Interviewer: The target is an IrrE N-terminal-like domain-containing protein, with this sequence: MNEQELIEHIILEIEKYGIEVIGDNSFPLDAVTNNRKKITIFNPTTVKAFKLCHELMHIKNNDSHRIGEYDTTSSQEKRTNKEAIIYLWSLFESEGGSFNYFSLFIDITGCPYDYTYSLVNAIYMEQFAV

The starting binder is: RARSSAVRRMVRLLQEASAVLRAILSRGSSKRAKKQAMRYFLAMVAILFTDDDDEDEEEQVERMEELLDELIEVLERAQ

Modelled complex:
């Protein structure tokens, strides 16, 4: 699955939650979502699969943002980033991907290299330690 | 399931604002004008993408319309 096919796959997953996904080439942000209002807007020229998958994880977890809310965003965002990487890596593996193609995974998804490397490495250590 | 007509109107306002912002950023506008335009646009984004339990959707539309007017004014001054 190439980058464009992956982005389309993630959009279809978001739409399964009843969310309208709108592309706007002029949009100054990569992607934003309001799960209560059922809308996602993204910039098709800048977005990477990681960012859209990040939005998908917020949708699955029914996360929300409120004006003046304490910054729980840093821990929620970290959990969400981890979940997005795990989702994308599982999809990559299901299509024949492996750790031998780690750089390709980063290139097609835009996942953060160092954190993703540590996370995927830990997943393999956990699998084989059992 | 279905988005309300107010949400659809807010999306249309935001798309129009995106085009106005693009016009401001693509000109030789001052750094101050570009920064002010971005601030107005991000305020519109926050209205639609940050939940506020005390404000109904028609009030949100009115606030977005006001911000779009301000953003258009920045473009007009940059001409």

Designer: All structures and binding effects here are predicted from computer models, not measured.

Interviewer: Would the binder mutant F49Y/E57D be a stronger or a weaker candidate?

Designer: Far weaker, the prediction says. Binder F49, on helix 2, nestles among target V32, T33, N34, I39 and I41, while E57, on helix 3, only grazes target K37. The mutant has no reliable docked structure. Tyrosine's hydroxyl may suit that largely greasy patch poorly, but the mutations aren't separated. The starting design remains the current lead.

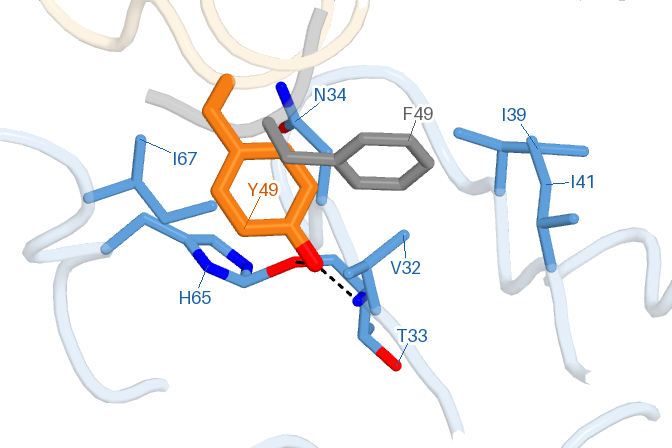
F49Y near target V32, N34, I39 and I41, with the old side chain gray, the new one orange and target residues blue. Only one of the repeated predictions is pictured each time, with dashes for its possible hydrogen bonds; some don't hold up in repeat predictions, and the text doesn't count them.

Interviewer: Is R3W/D51L likely to make the binder stickier?

Designer: No, likely less sticky. Both are loop positions: binder R3 forms a salt bridge with target E20, and D51 pairs with target R36 and K37. Hydrophobic replacements cannot keep those charge pairs, but with no trustworthy pose I can't divide the blame.

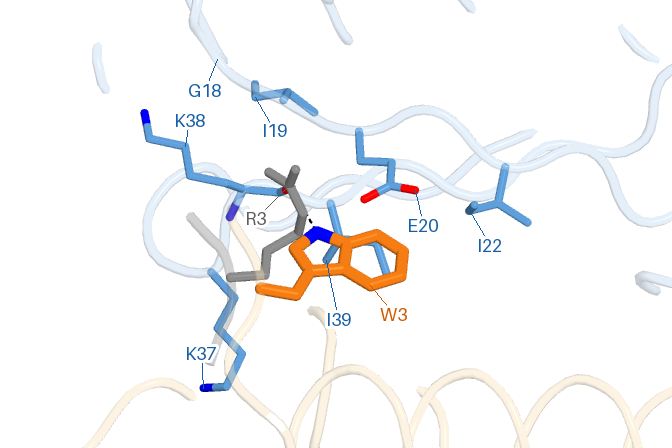
R3W near target G18, E20, K38 and I39.

Interviewer: Your verdict on S18G/T50S: tighter, looser or the same?

Designer: About the same, as modelled. On helix 1, binder S18 gives up its hydrogen bond to target D24, but Q15 makes one instead. Loop position 50 trades contact with target R66 and I67 for a backbone hydrogen bond to N34. These exchanges may cancel, and the current lead stays.

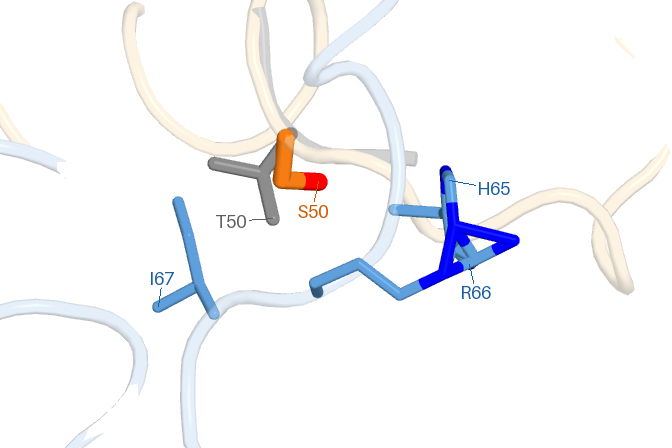
T50S near target H65, R66 and I67.

Interviewer: Does R3L weaken binding?

Designer: No, it is predicted to strengthen it greatly. The binder's arginine had a salt bridge to target E20 and hydrogen bonds to the G18 and K38 backbones. Leucine simply rests against target E20 and I39. Perhaps a long, positive side chain beside target K38 costs more than those bonds repay. This becomes the current lead.

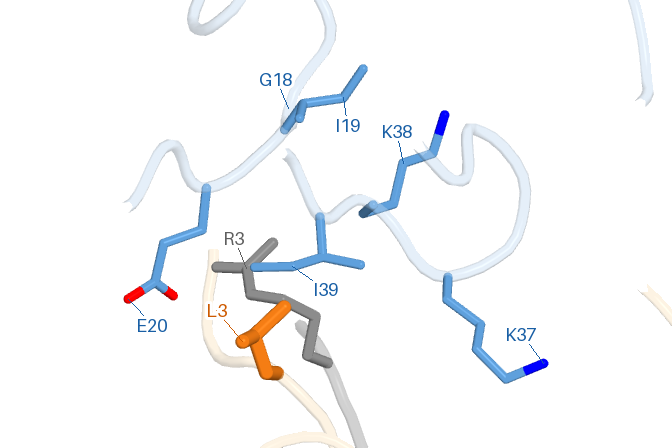
R3L near target E20, K38 and I39.

Interviewer: Would adding R1S/Q15L give a stronger or a weaker candidate?

Designer: Stronger, by the prediction. Binder position 1 only brushes target E20, before and after. On helix 1, Q15 hardly reached target I22 and D24, whereas leucine settles against D24. Binder S18 also gains hydrogen bonds to the backbone of target S26 and F27. Helix 1 may sit more snugly, though neither mutation can take sole credit. Both join R3L in the current lead.

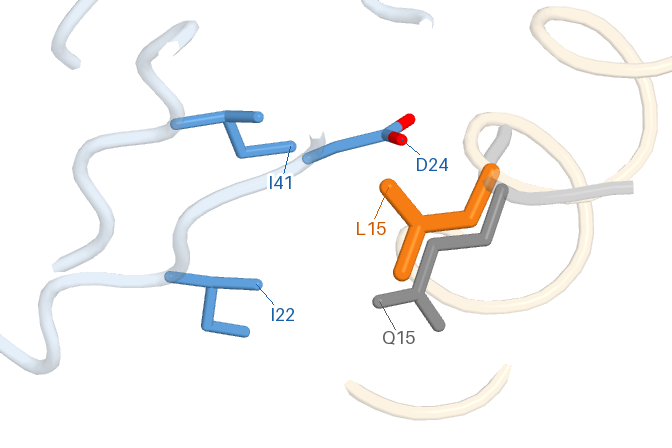
Q15L near target I22, D24 and I41.

Interviewer: Is L14M likely to make it stickier?

Designer: No, likely unchanged. The leucine on binder helix 1 leans on target F27, and methionine reaches I41 instead. One hydrophobic contact replaces another, so we keep leucine.

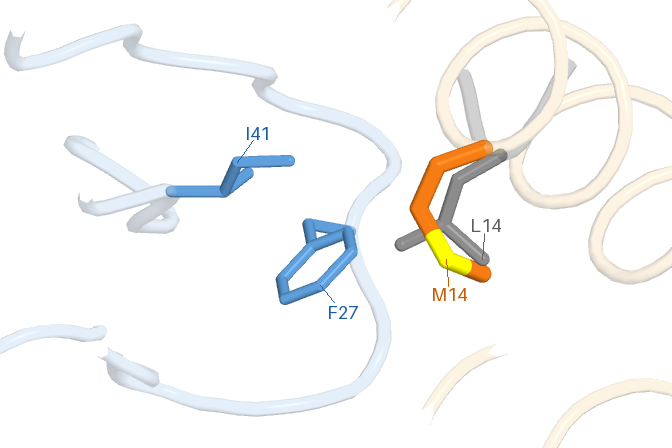
L14M near target F27 and I41.

Interviewer: Tighter, looser or the same for A2N?

Designer: The same, in the model. Neither side chain at this binder loop position makes lasting contact with the target. Binder R22 loses its hydrogen bond to the target N25 backbone, apparently at no cost.

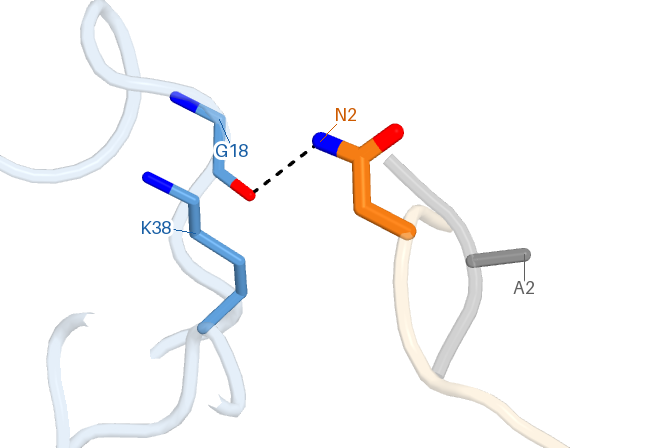
A2N near target G18 and K38.

Interviewer: Does L3Q/T50M weaken binding?

Designer: No, predicted binding looks unaffected. Binder Q3 replaces leucine's contacts with hydrogen bonds to target E20 and the K38 backbone. T50 lay against target H65, while methionine only skims H65 and I67. Position 3 seemingly needn't be hydrophobic, so shedding arginine may have been what mattered. The current lead is unchanged.

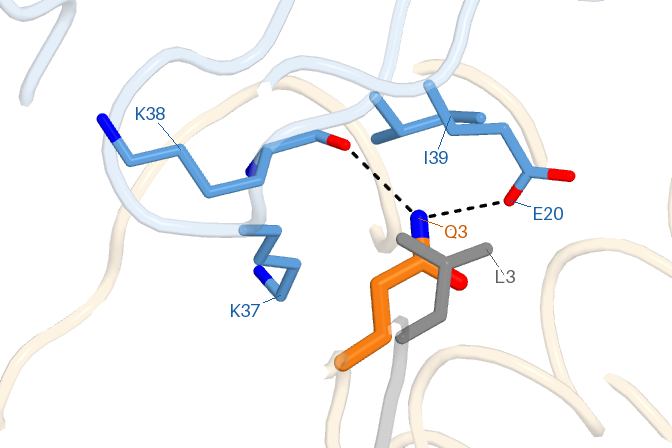
L3Q near target E20, K38 and I39.

Interviewer: Is V11A a stronger or a weaker candidate?

Designer: Neither; it is predicted to be equivalent. Shrinking this helix 1 residue loosens its contact with target I39, but binder V7 now touches I39, which may compensate. We keep valine.

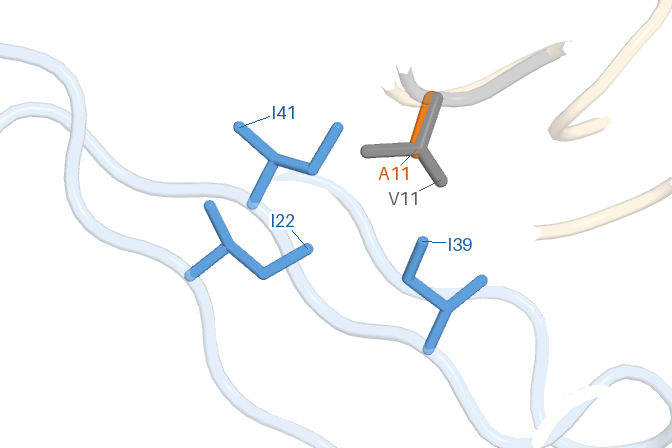
V11A near target I22, I39 and I41.

Interviewer: Is V7Y/R22K likely to be stickier?

Designer: No, likely far less sticky. Both sit on binder helix 1. Tyrosine keeps valine's contact with target K37 and adds I39, while binder L3 loses target E20 and I39. Lysine still touches target S26 but lacks arginine's hydrogen bonds to N25 and S26. Each of those bonds has vanished harmlessly in other mutants, so I suspect the bulky ring crowds out L3, though that isn't isolated.

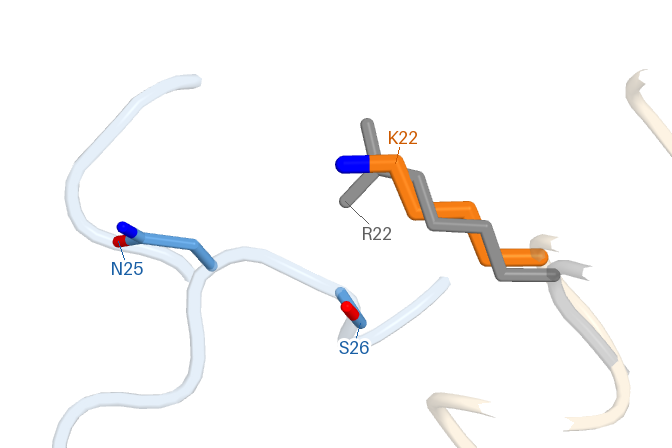
R22K near target N25 and S26.

Interviewer: What is the verdict on D51W?

Designer: Looser, as computed. The binder's aspartate forms salt bridges with target R36 and K37, a hydrogen bond to N34, and backbone hydrogen bonds with H65 and I67. Tryptophan merely grazes N34 and I67. This positively charged site seems to need a small acidic partner, which also fits the decline with R3W/D51L.

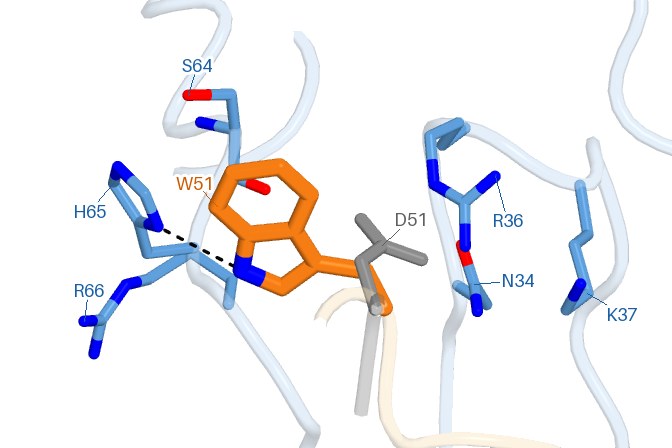
D51W near target N34, R36, K37 and H65.

Interviewer: Does V7K/T50M weaken binding?

Designer: Yes, greatly, according to the prediction. Binder K7 still lies against target K37, and M50 touches target H65 and now I67. Binder D51 loses its hydrogen bond to target N34 and its close fit against R36. Since T50M was tolerated alongside L3Q, suspicion falls on V7K, which puts a positive charge beside the target's own lysine.

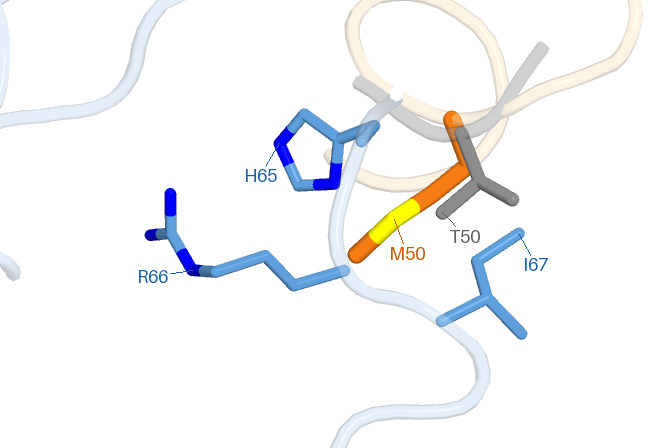
T50M near target H65, R66 and I67.

Interviewer: Would S1F/T50H be stronger or weaker?

Designer: Weaker, the model suggests. Binder position 1 stays peripheral, brushing target G18 instead of E20. Histidine at 50 leaves target H65 for Y70, and binder D51 loses its hydrogen bond to target N34. The ring may disturb this loop, but the contacts don't settle which mutation is responsible.

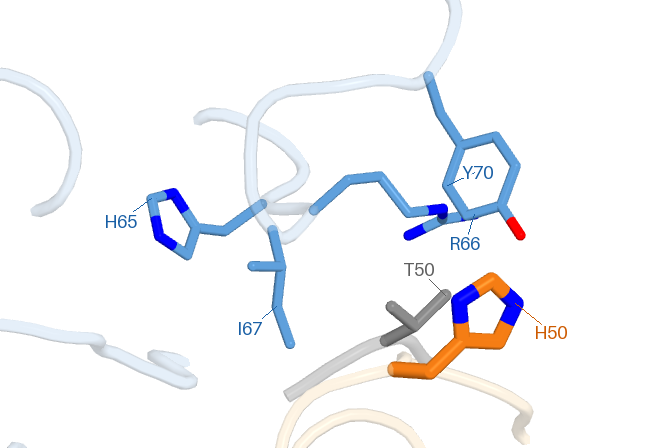
T50H near target H65, R66, I67 and Y70.

Interviewer: Is A78S likely to add stickiness?

Designer: No, likely no change. This position near the end of binder helix 3 makes no steady target contact as either residue.

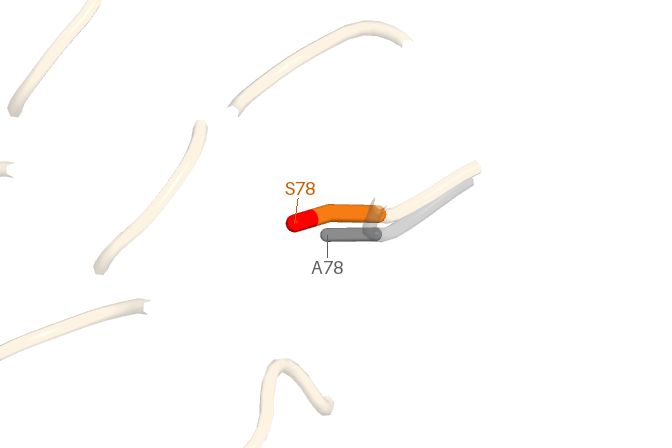
A78S, with no target residue close enough to be drawn.

Interviewer: And L21M: tighter, looser or the same?

Designer: The same, by prediction. On binder helix 1, both side chains rest against target P28, and these similarly sized hydrophobic residues appear interchangeable there.

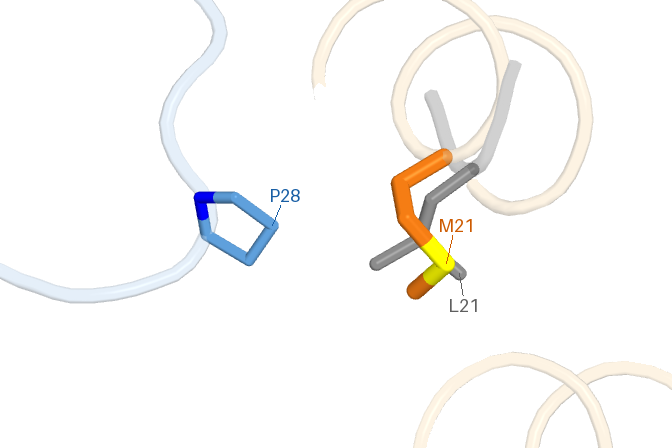
L21M near target P28.

Interviewer: Does L13T/T50G weaken binding?

Designer: No, modelled binding looks unaffected. Position 13, on binder helix 1, has no lasting target contact either way. Glycine at 50 gives up target H65 but forms a backbone hydrogen bond to N34, perhaps offsetting the one binder D51 loses. Neither mutation is kept.

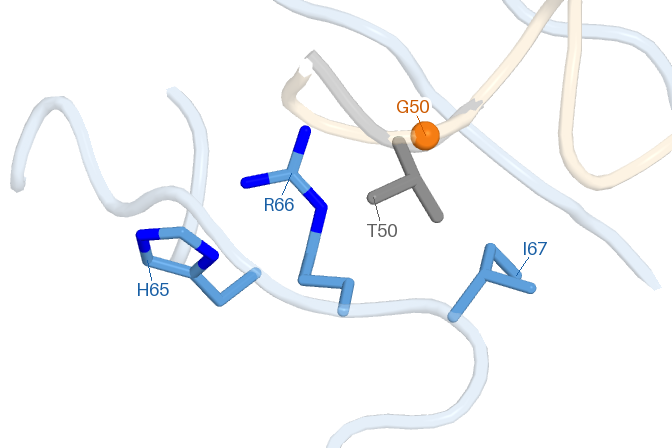
T50G near target H65, R66 and I67.

Interviewer: Which design comes out best overall?

Designer: R1S/R3L/Q15L, predicted to bind far better than the start, with a confidently modelled interface. Its sequence is: SALSSAVRRMVRLLLEASAVLRAILSRGSSKRAKKQAMRYFLAMVAILFTDDDDEDEEEQVERMEELLDELIEVLERAQ

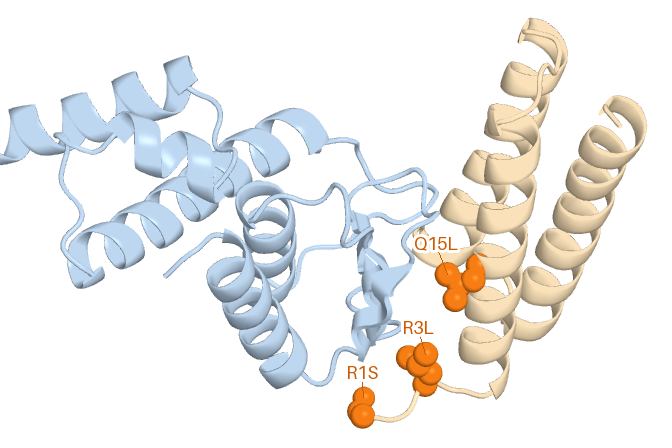
The final complex, with the target pale blue, the binder pale orange and the side chains changed by R1S/R3L/Q15L as orange spheres.

Interviewer: What does this target want from a binder?

Designer: The predictions favor hydrophobic contacts along helices 1 and 2, next to an acidic loop. Binder F49 covers target V32, I39 and I41, while L14, L21, F41 and V45 meet target F27, P28 and L29. Binder S18 and R22 hydrogen-bond around target S26, and L15 lies against D24. Position 51 favors aspartate, facing target R36 and K37. Position 3 favors an uncharged, medium-sized side chain, with leucine the best supported, and position 7 a compact one such as valine.

There is latitude for methionine at 14 or 21, alanine at 11, and serine, glycine or methionine at 50. The clearest things to avoid are arginine at 3 and tryptophan at 51. Tyrosine at 49, tyrosine or lysine at 7, and histidine at 50 also look unfavorable, though each appears only alongside another mutation.